Client: My target is a histidine kinase from Methylobacterium: MSNVVPLLRPRPAPDAAARATASVVSDLVTIAEQLHDIGARAAFLGRPRGETERTVQMVLDAVTSIERALDTITDGGDYTPF
My starting minibinder is: LDLLLLALDAVRAALSSGEITEETVQATLRAVRRRARSTGGASPKEILIALRIVLTIFVFPYLLDDDDDDDRRRRRRRRRRA

Structure prediction before any mutation:
Amino acid sequence: MSNVVPLLRPRPAPDAAARATASVVSDLVTIAEQLHDIGARAAFLGRPRGETERTVQMVLDAVTSIERALDTITDGGDYTPF
Amino acid sequence: LDLLLLALDAVRAALSSGEITEETVQATLRAVRRRARSTGGASPKEILIALRIVLTIFVFPYLLDDDDDDDRRRRRRRRRRA
């Protein structure tokens, strides 16, 4: 009897890979939606206006990064930078 | 395009009420998400764009309301040394 650590076993059956991809896409969308909720909460903390603007801007920058990841994944897993 | 009109209508309705609070912004974000999904499964990217528009319009309106001229900056940069 030997304990073998599974390394990269299911690279994957095609429907399993599609399901895993859909799960990642779903999680990224959820996080991005939560970032919008967080941005709205940050906007109304009563902090100084410049600080608030920078905070919300940085949250939106994070959403932009997620949108780019989603583009890569949903665009066939390969972004063509033409 | 339908999502952009939805977001603008939601913002217009909220601004017409005259009460812009965190709850109003959150409710608008939530309504946009629900409408986008029910309107035939808008793509995740379309949903996130609409949410960004809502958040941007609510957070930055007093930036646009603030009349900050670049001409005044040039005038201040003069060496007032006579």
């Amino acid at each position: 009897m030997s304990n073998v650590v599974p390394l990269l076993r299911p690279r994957p059956a095609p429907d399993a890979a599609a399901r895993a991809t859909a799960s990642v896409v779903s999680d990224l969308v959820t996080i991005a939606e939560q970032l919008h909720d967080i941005g709205a909460r940050a906007a109304f903390l009563g902090r100084p206006r410049g600080e608030t603007e920078r905070t919300v801007q940085m949250v939106l920058d994070a959403v932009t990064s997620i949108e780019r990841a989603l583009d890569t994944i949903t665009d066939g897993g390969d972004y063509t930078p033409f | 395009l339908d999502l952009l009109l939805l977001a603008l209508d939601a913002v217009r309705a909220a601004l017409s009420s005259g009460e812009i609070t965190e709850e109003t912004v959150q409710a608008t974000l939530r309504a946009v998400r629900r409408r986008a999904r029910s309107t035939g499964g808008a793509s995740p990217k379309e949903i996130l764009i609409a949410l960004r528009i809502v958040l941007t319009i609510f957070v930055f309106p007093y930036l646009l309301d603030d009349d900050d001229d670049d001409d005044r900056r040039r005038r201040r940069r003069r060496r007032r040394r006579a």

Consultant: All structures and binding effects here are computational predictions, not measurements.

Client: I need a binder at least as good as the starting one. Does P44K clear that bar?

Consultant: Yes, it is predicted to match it. Lysine rests against the target's Val29, as the binder's Pro44 does, so the original remains the working design.

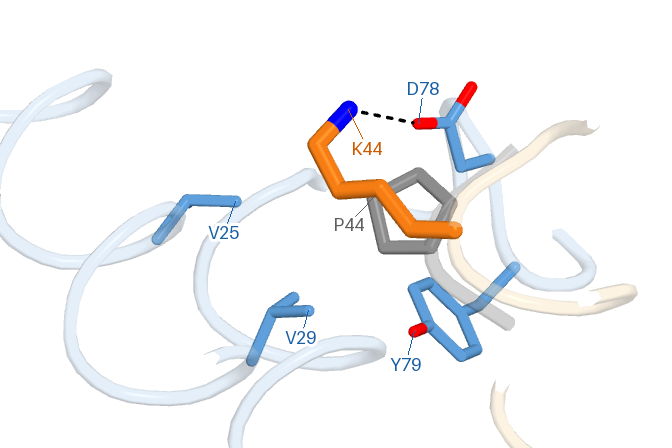
P44K near target Val29, with the old side chain gray, the new one orange and target residues blue. Dashes in these pictures mark polar contacts in a single prediction; the description keeps to bonds found in a majority of the models.

Client: If V25L and R52M were the only differences, would binding remain the same?

Consultant: No, it is predicted to decrease. The binder's Val25 touches target Ala40 and Phe44, while its Arg52 hydrogen-bonds to Thr64 and forms a salt bridge with Glu67. Methionine cannot supply that charge, but the variant's placement is uncertain and either mutation could be responsible.

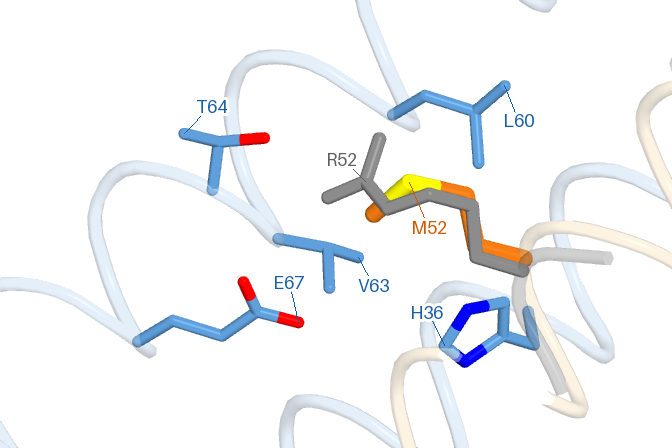
R52M with target His36, Thr64 and Glu67.

Client: How does R37K with P44H compare in affinity?

Consultant: Predicted affinity closely matches the working design, which stays. The binder's Lys37 gives up arginine's faint contact with target Glu33, while His44 keeps target Val29 and adds Leu70.

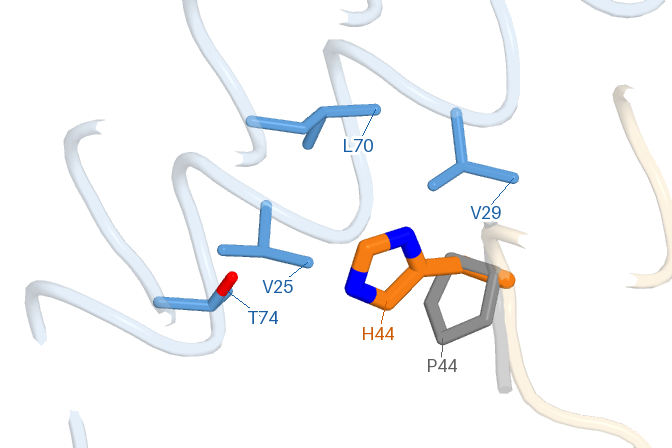
P44H with target Val29 and Leu70.

Client: Is R33L with V59W bad news?

Consultant: Yes, predicted binding suffers badly. Leucine cannot keep the binder's Arg33 salt bridge to target Glu33, and tryptophan may be too large where Val59 meets target Val56. With no reliable placement, both explanations are tentative.

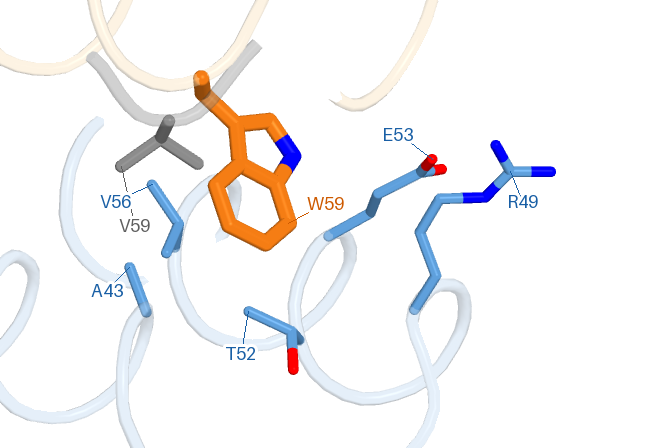
V59W with target Glu53 and Val56.

Client: Does L1P with Y62H give the target a stronger partner?

Consultant: Yes, a stronger one in the predictions, and it becomes the working design. Binder position 1 makes no lasting contact either way, and His62 trades tyrosine's contact with target Arg49 for a brush with Glu53. That does not explain the gain or show which mutation matters.

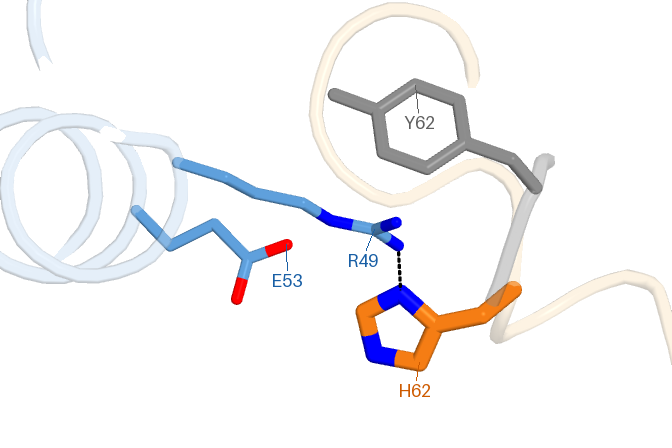
Y62H near target Arg49 and Glu53, with the old binder overlaid on the new pose.

Client: Predict the consequence of L29F with L55F for target engagement.

Consultant: Probably weaker engagement. The binder's Phe29 adds target Asp37 to its His36 contact, and Phe55 keeps leucine's neighbors. However, the binder's Arg52 loses hydrogen bonds to the target backbone at His36 and Leu60, so the larger rings may displace the helices.

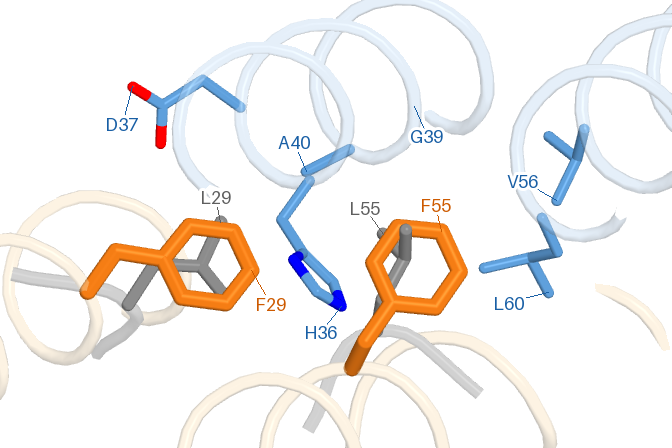
L29F and L55F with target His36, Asp37 and Leu60.

Client: Does Q26L at least equal the working design?

Consultant: Yes, it is predicted to surpass it, and we keep it. The binder's Gln26 hydrogen-bonds to the backbone of target Asp37. Leucine gives that up but lies across Asp37, Ala40 and Arg41, suggesting that broader nonpolar contact is worth more here.

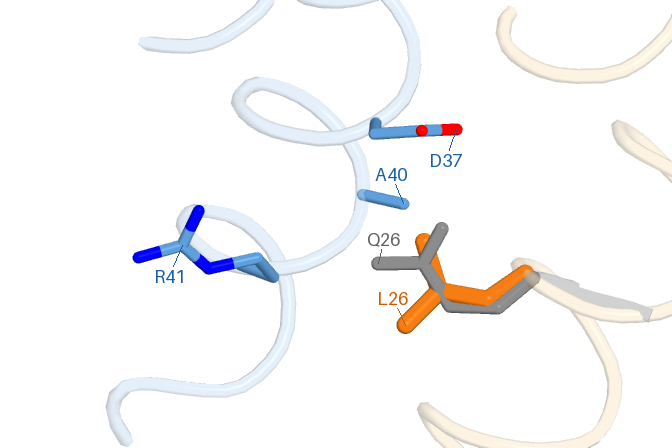
Q26L with target Asp37, Ala40 and Arg41.

Client: With P44D alone, would binding stay the same?

Consultant: Yes, it is expected to stay about level, so we retain proline. Aspartate also touches target Val29. This binder position appears to tolerate either charge.

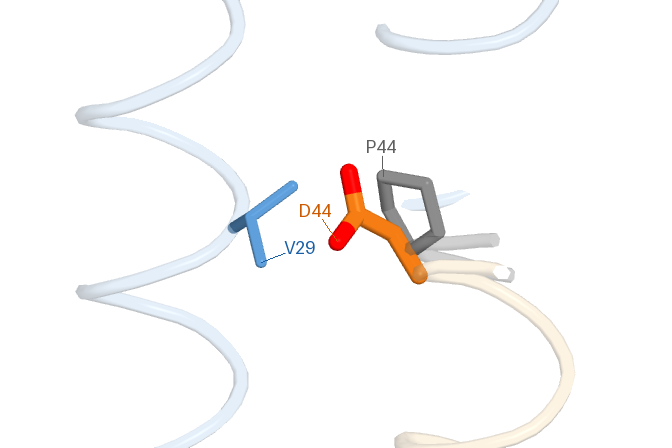
P44D beside target Val29.

Client: How does K45L compare in affinity?

Consultant: It falls short in the predictions. The binder's Lys45 forms a salt bridge with target Asp71. Leucine reaches Glu67 and Asp71 but cannot pair with their charges, which likely explains the drop.

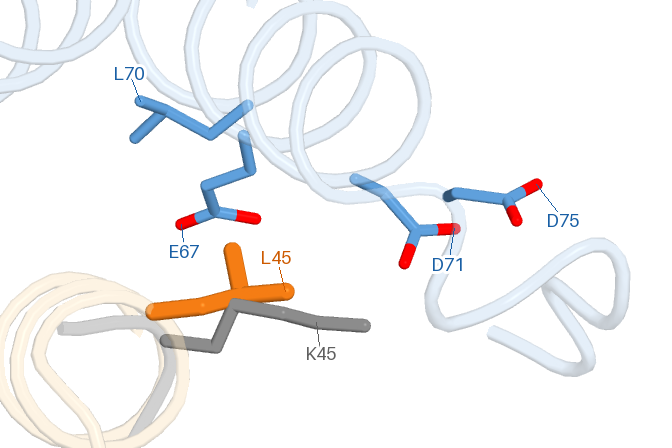
K45L with target Glu67 and Asp71.

Client: Is L29V with K45Q bad news?

Consultant: Yes, modelled binding suffers heavily. The binder's shorter Val29 only grazes target His36, where leucine sits firmly, and Gln45 loses the salt bridge to target Asp71. Either loss could contribute.

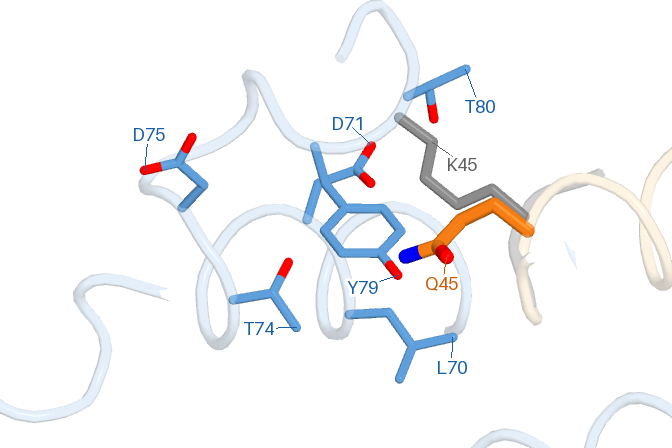
K45Q with target Leu70, Asp71 and Thr74.

Client: Does L55R make a stronger partner?

Consultant: No, a far weaker one by prediction. The binder's Leu55 nestles among target His36, Gly39, Ala40, Val56 and Leu60. The variant has no dependable pose, but a long, charged side chain plausibly suits this largely nonpolar patch poorly.

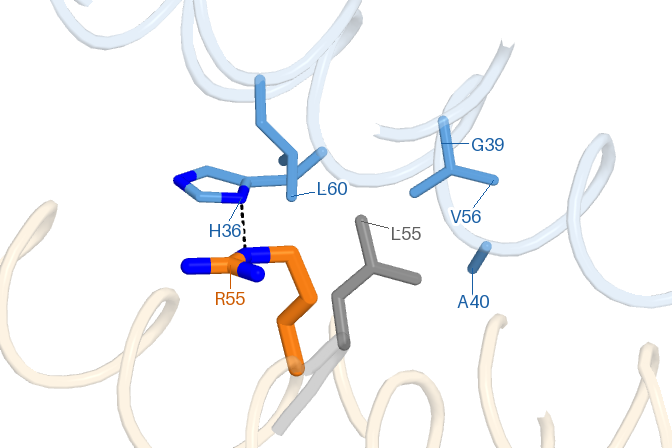
L55R with target Gly39, Ala40, Val56 and Leu60.

Client: What do you predict for R52F?

Consultant: Probably much weaker engagement. The binder's Phe52 still touches target Leu60 and keeps a backbone hydrogen bond to His36. It loses arginine's Glu67 salt bridge and its hydrogen bonds to Thr64 and the Leu60 backbone, so that polar network appears crucial.

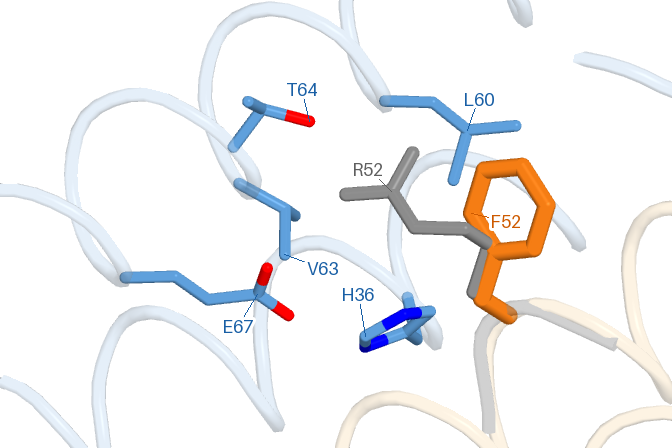
R52F with target Leu60, Thr64 and Glu67.

Client: Does L55F with F60W hold up against the working design?

Consultant: No, it is predicted to fall short. The binder's Phe55 keeps leucine's contacts, while Trp60 shifts from target Glu53 and Gln57 to Val56. Binder Val25 and Leu26 both lose target Ala40, perhaps because the added bulk shifts the fit, though neither mutation is isolated.

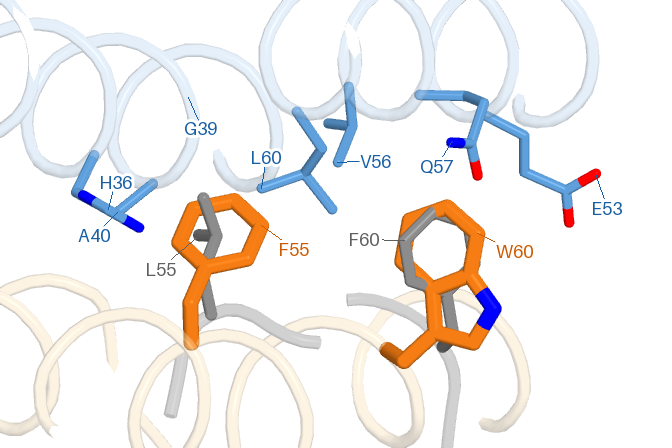
L55F and F60W with target Ala40, Glu53 and Val56.

Client: Would F60K alone leave binding unchanged?

Consultant: No, predicted binding decreases. The binder's Phe60 lies against target Glu53 and Gln57, whereas lysine finds no stable contact despite the nearby acid.

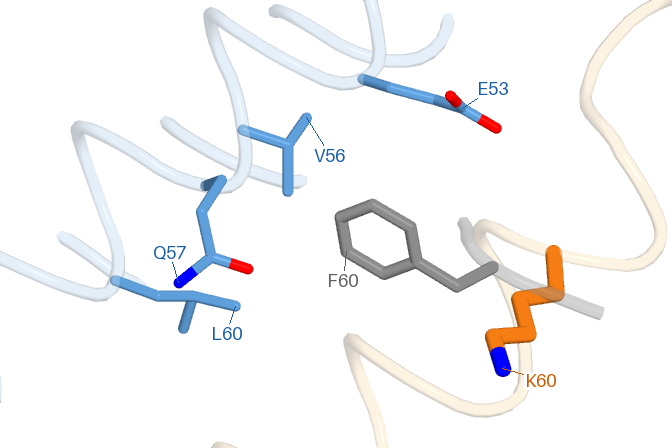
F60K with target Glu53 and Gln57.

Client: And how does F60R compare with the working design?

Consultant: Its predicted affinity is also lower. Arginine likewise fails to settle on the target, and new contacts elsewhere do not compensate. Phenylalanine's flat ring seems more useful here than a positive charge.

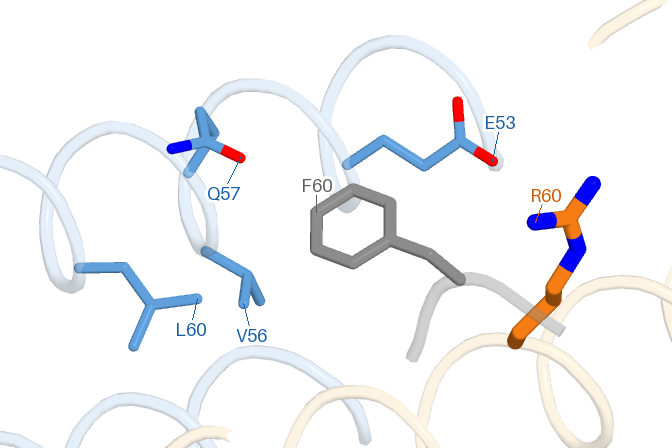
F60R with target Glu53 and Gln57.

Client: Is V59K bad news?

Consultant: Yes, computed binding drops sharply. The binder's Lys59 keeps valine's contacts with target Glu53 and Val56 and even adds a hydrogen bond to Gln57. Those contacts do not explain the loss, though this spot may need a compact nonpolar residue.

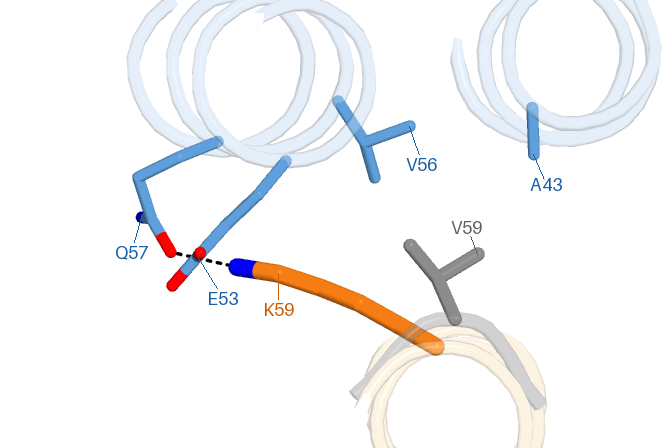
V59K with target Glu53, Val56 and Gln57.

Client: Does L51Y with R52H give a stronger partner?

Consultant: No, the prediction is for a much weaker one, with no trustworthy placement. Tyrosine adds bulk where the binder's Leu51 meets target Glu33 and His36, and histidine is probably too short for Arg52's polar network. Their effects cannot be separated.

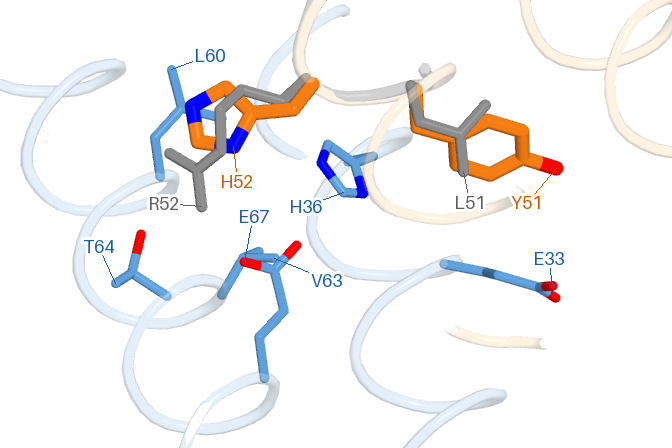
L51Y and R52H with target Glu33, His36 and Glu67.

Client: What is the consequence of D65E with D71R?

Consultant: Probably stronger engagement, so both are kept. Neither binder position holds a steady target contact before or after. The binder's Lys45 gains a backbone-to-backbone hydrogen bond with target Asp78, but any link to either mutation is indirect and unclear.

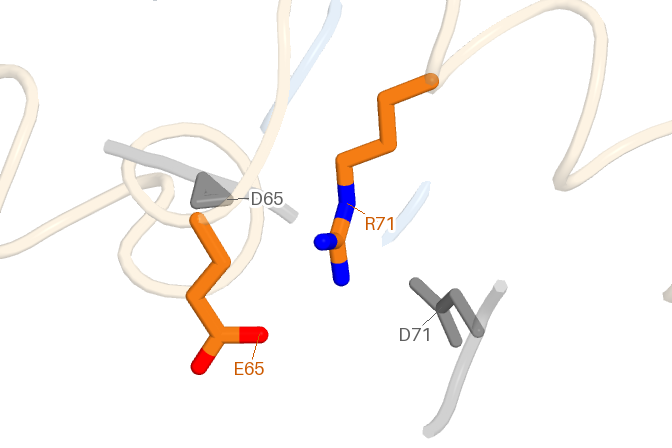
D65E and D71R, with the old binder overlaid on the new pose and no target residue close enough to draw.

Client: Which design is best overall?

Consultant: The one carrying L1P, Q26L, Y62H, D65E and D71R, predicted to bind far better than the start: PDLLLLALDAVRAALSSGEITEETVLATLRAVRRRARSTGGASPKEILIALRIVLTIFVFPHLLEDDDDDRRRRRRRRRRRA

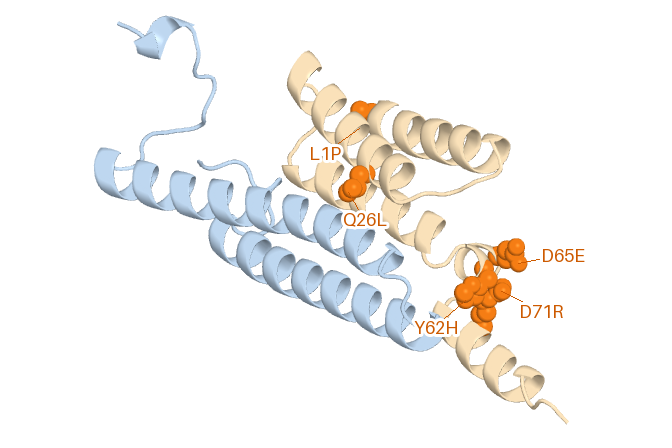
The final complex, with the target pale blue, the binder pale orange and changed side chains as orange spheres.

Client: What does this target want from a binder?

Consultant: The predictions favor a snug nonpolar center with well-placed positive charges. On the binder, that means Leu55 against target Gly39, Ala40, Val56 and Leu60, compact Val59 on Val56, and Phe60 beside Glu53. Leucine at binder position 26, covering target Asp37, Ala40 and Arg41, is the only gain traced to a single mutation. The binder's Arg52 should reach target Thr64 and Glu67, and its Lys45 should pair with Asp71.

Binder position 44 is permissive. Val25, Leu29, Arg33 and Leu51 also line the binder's interface, but their replacements come only in pairs, so their individual needs are less certain. The predictions argue against positive charges at binder positions 55, 59 and 60, against removing them at 45 and 52, and, more tentatively, against larger aromatic rings in the center.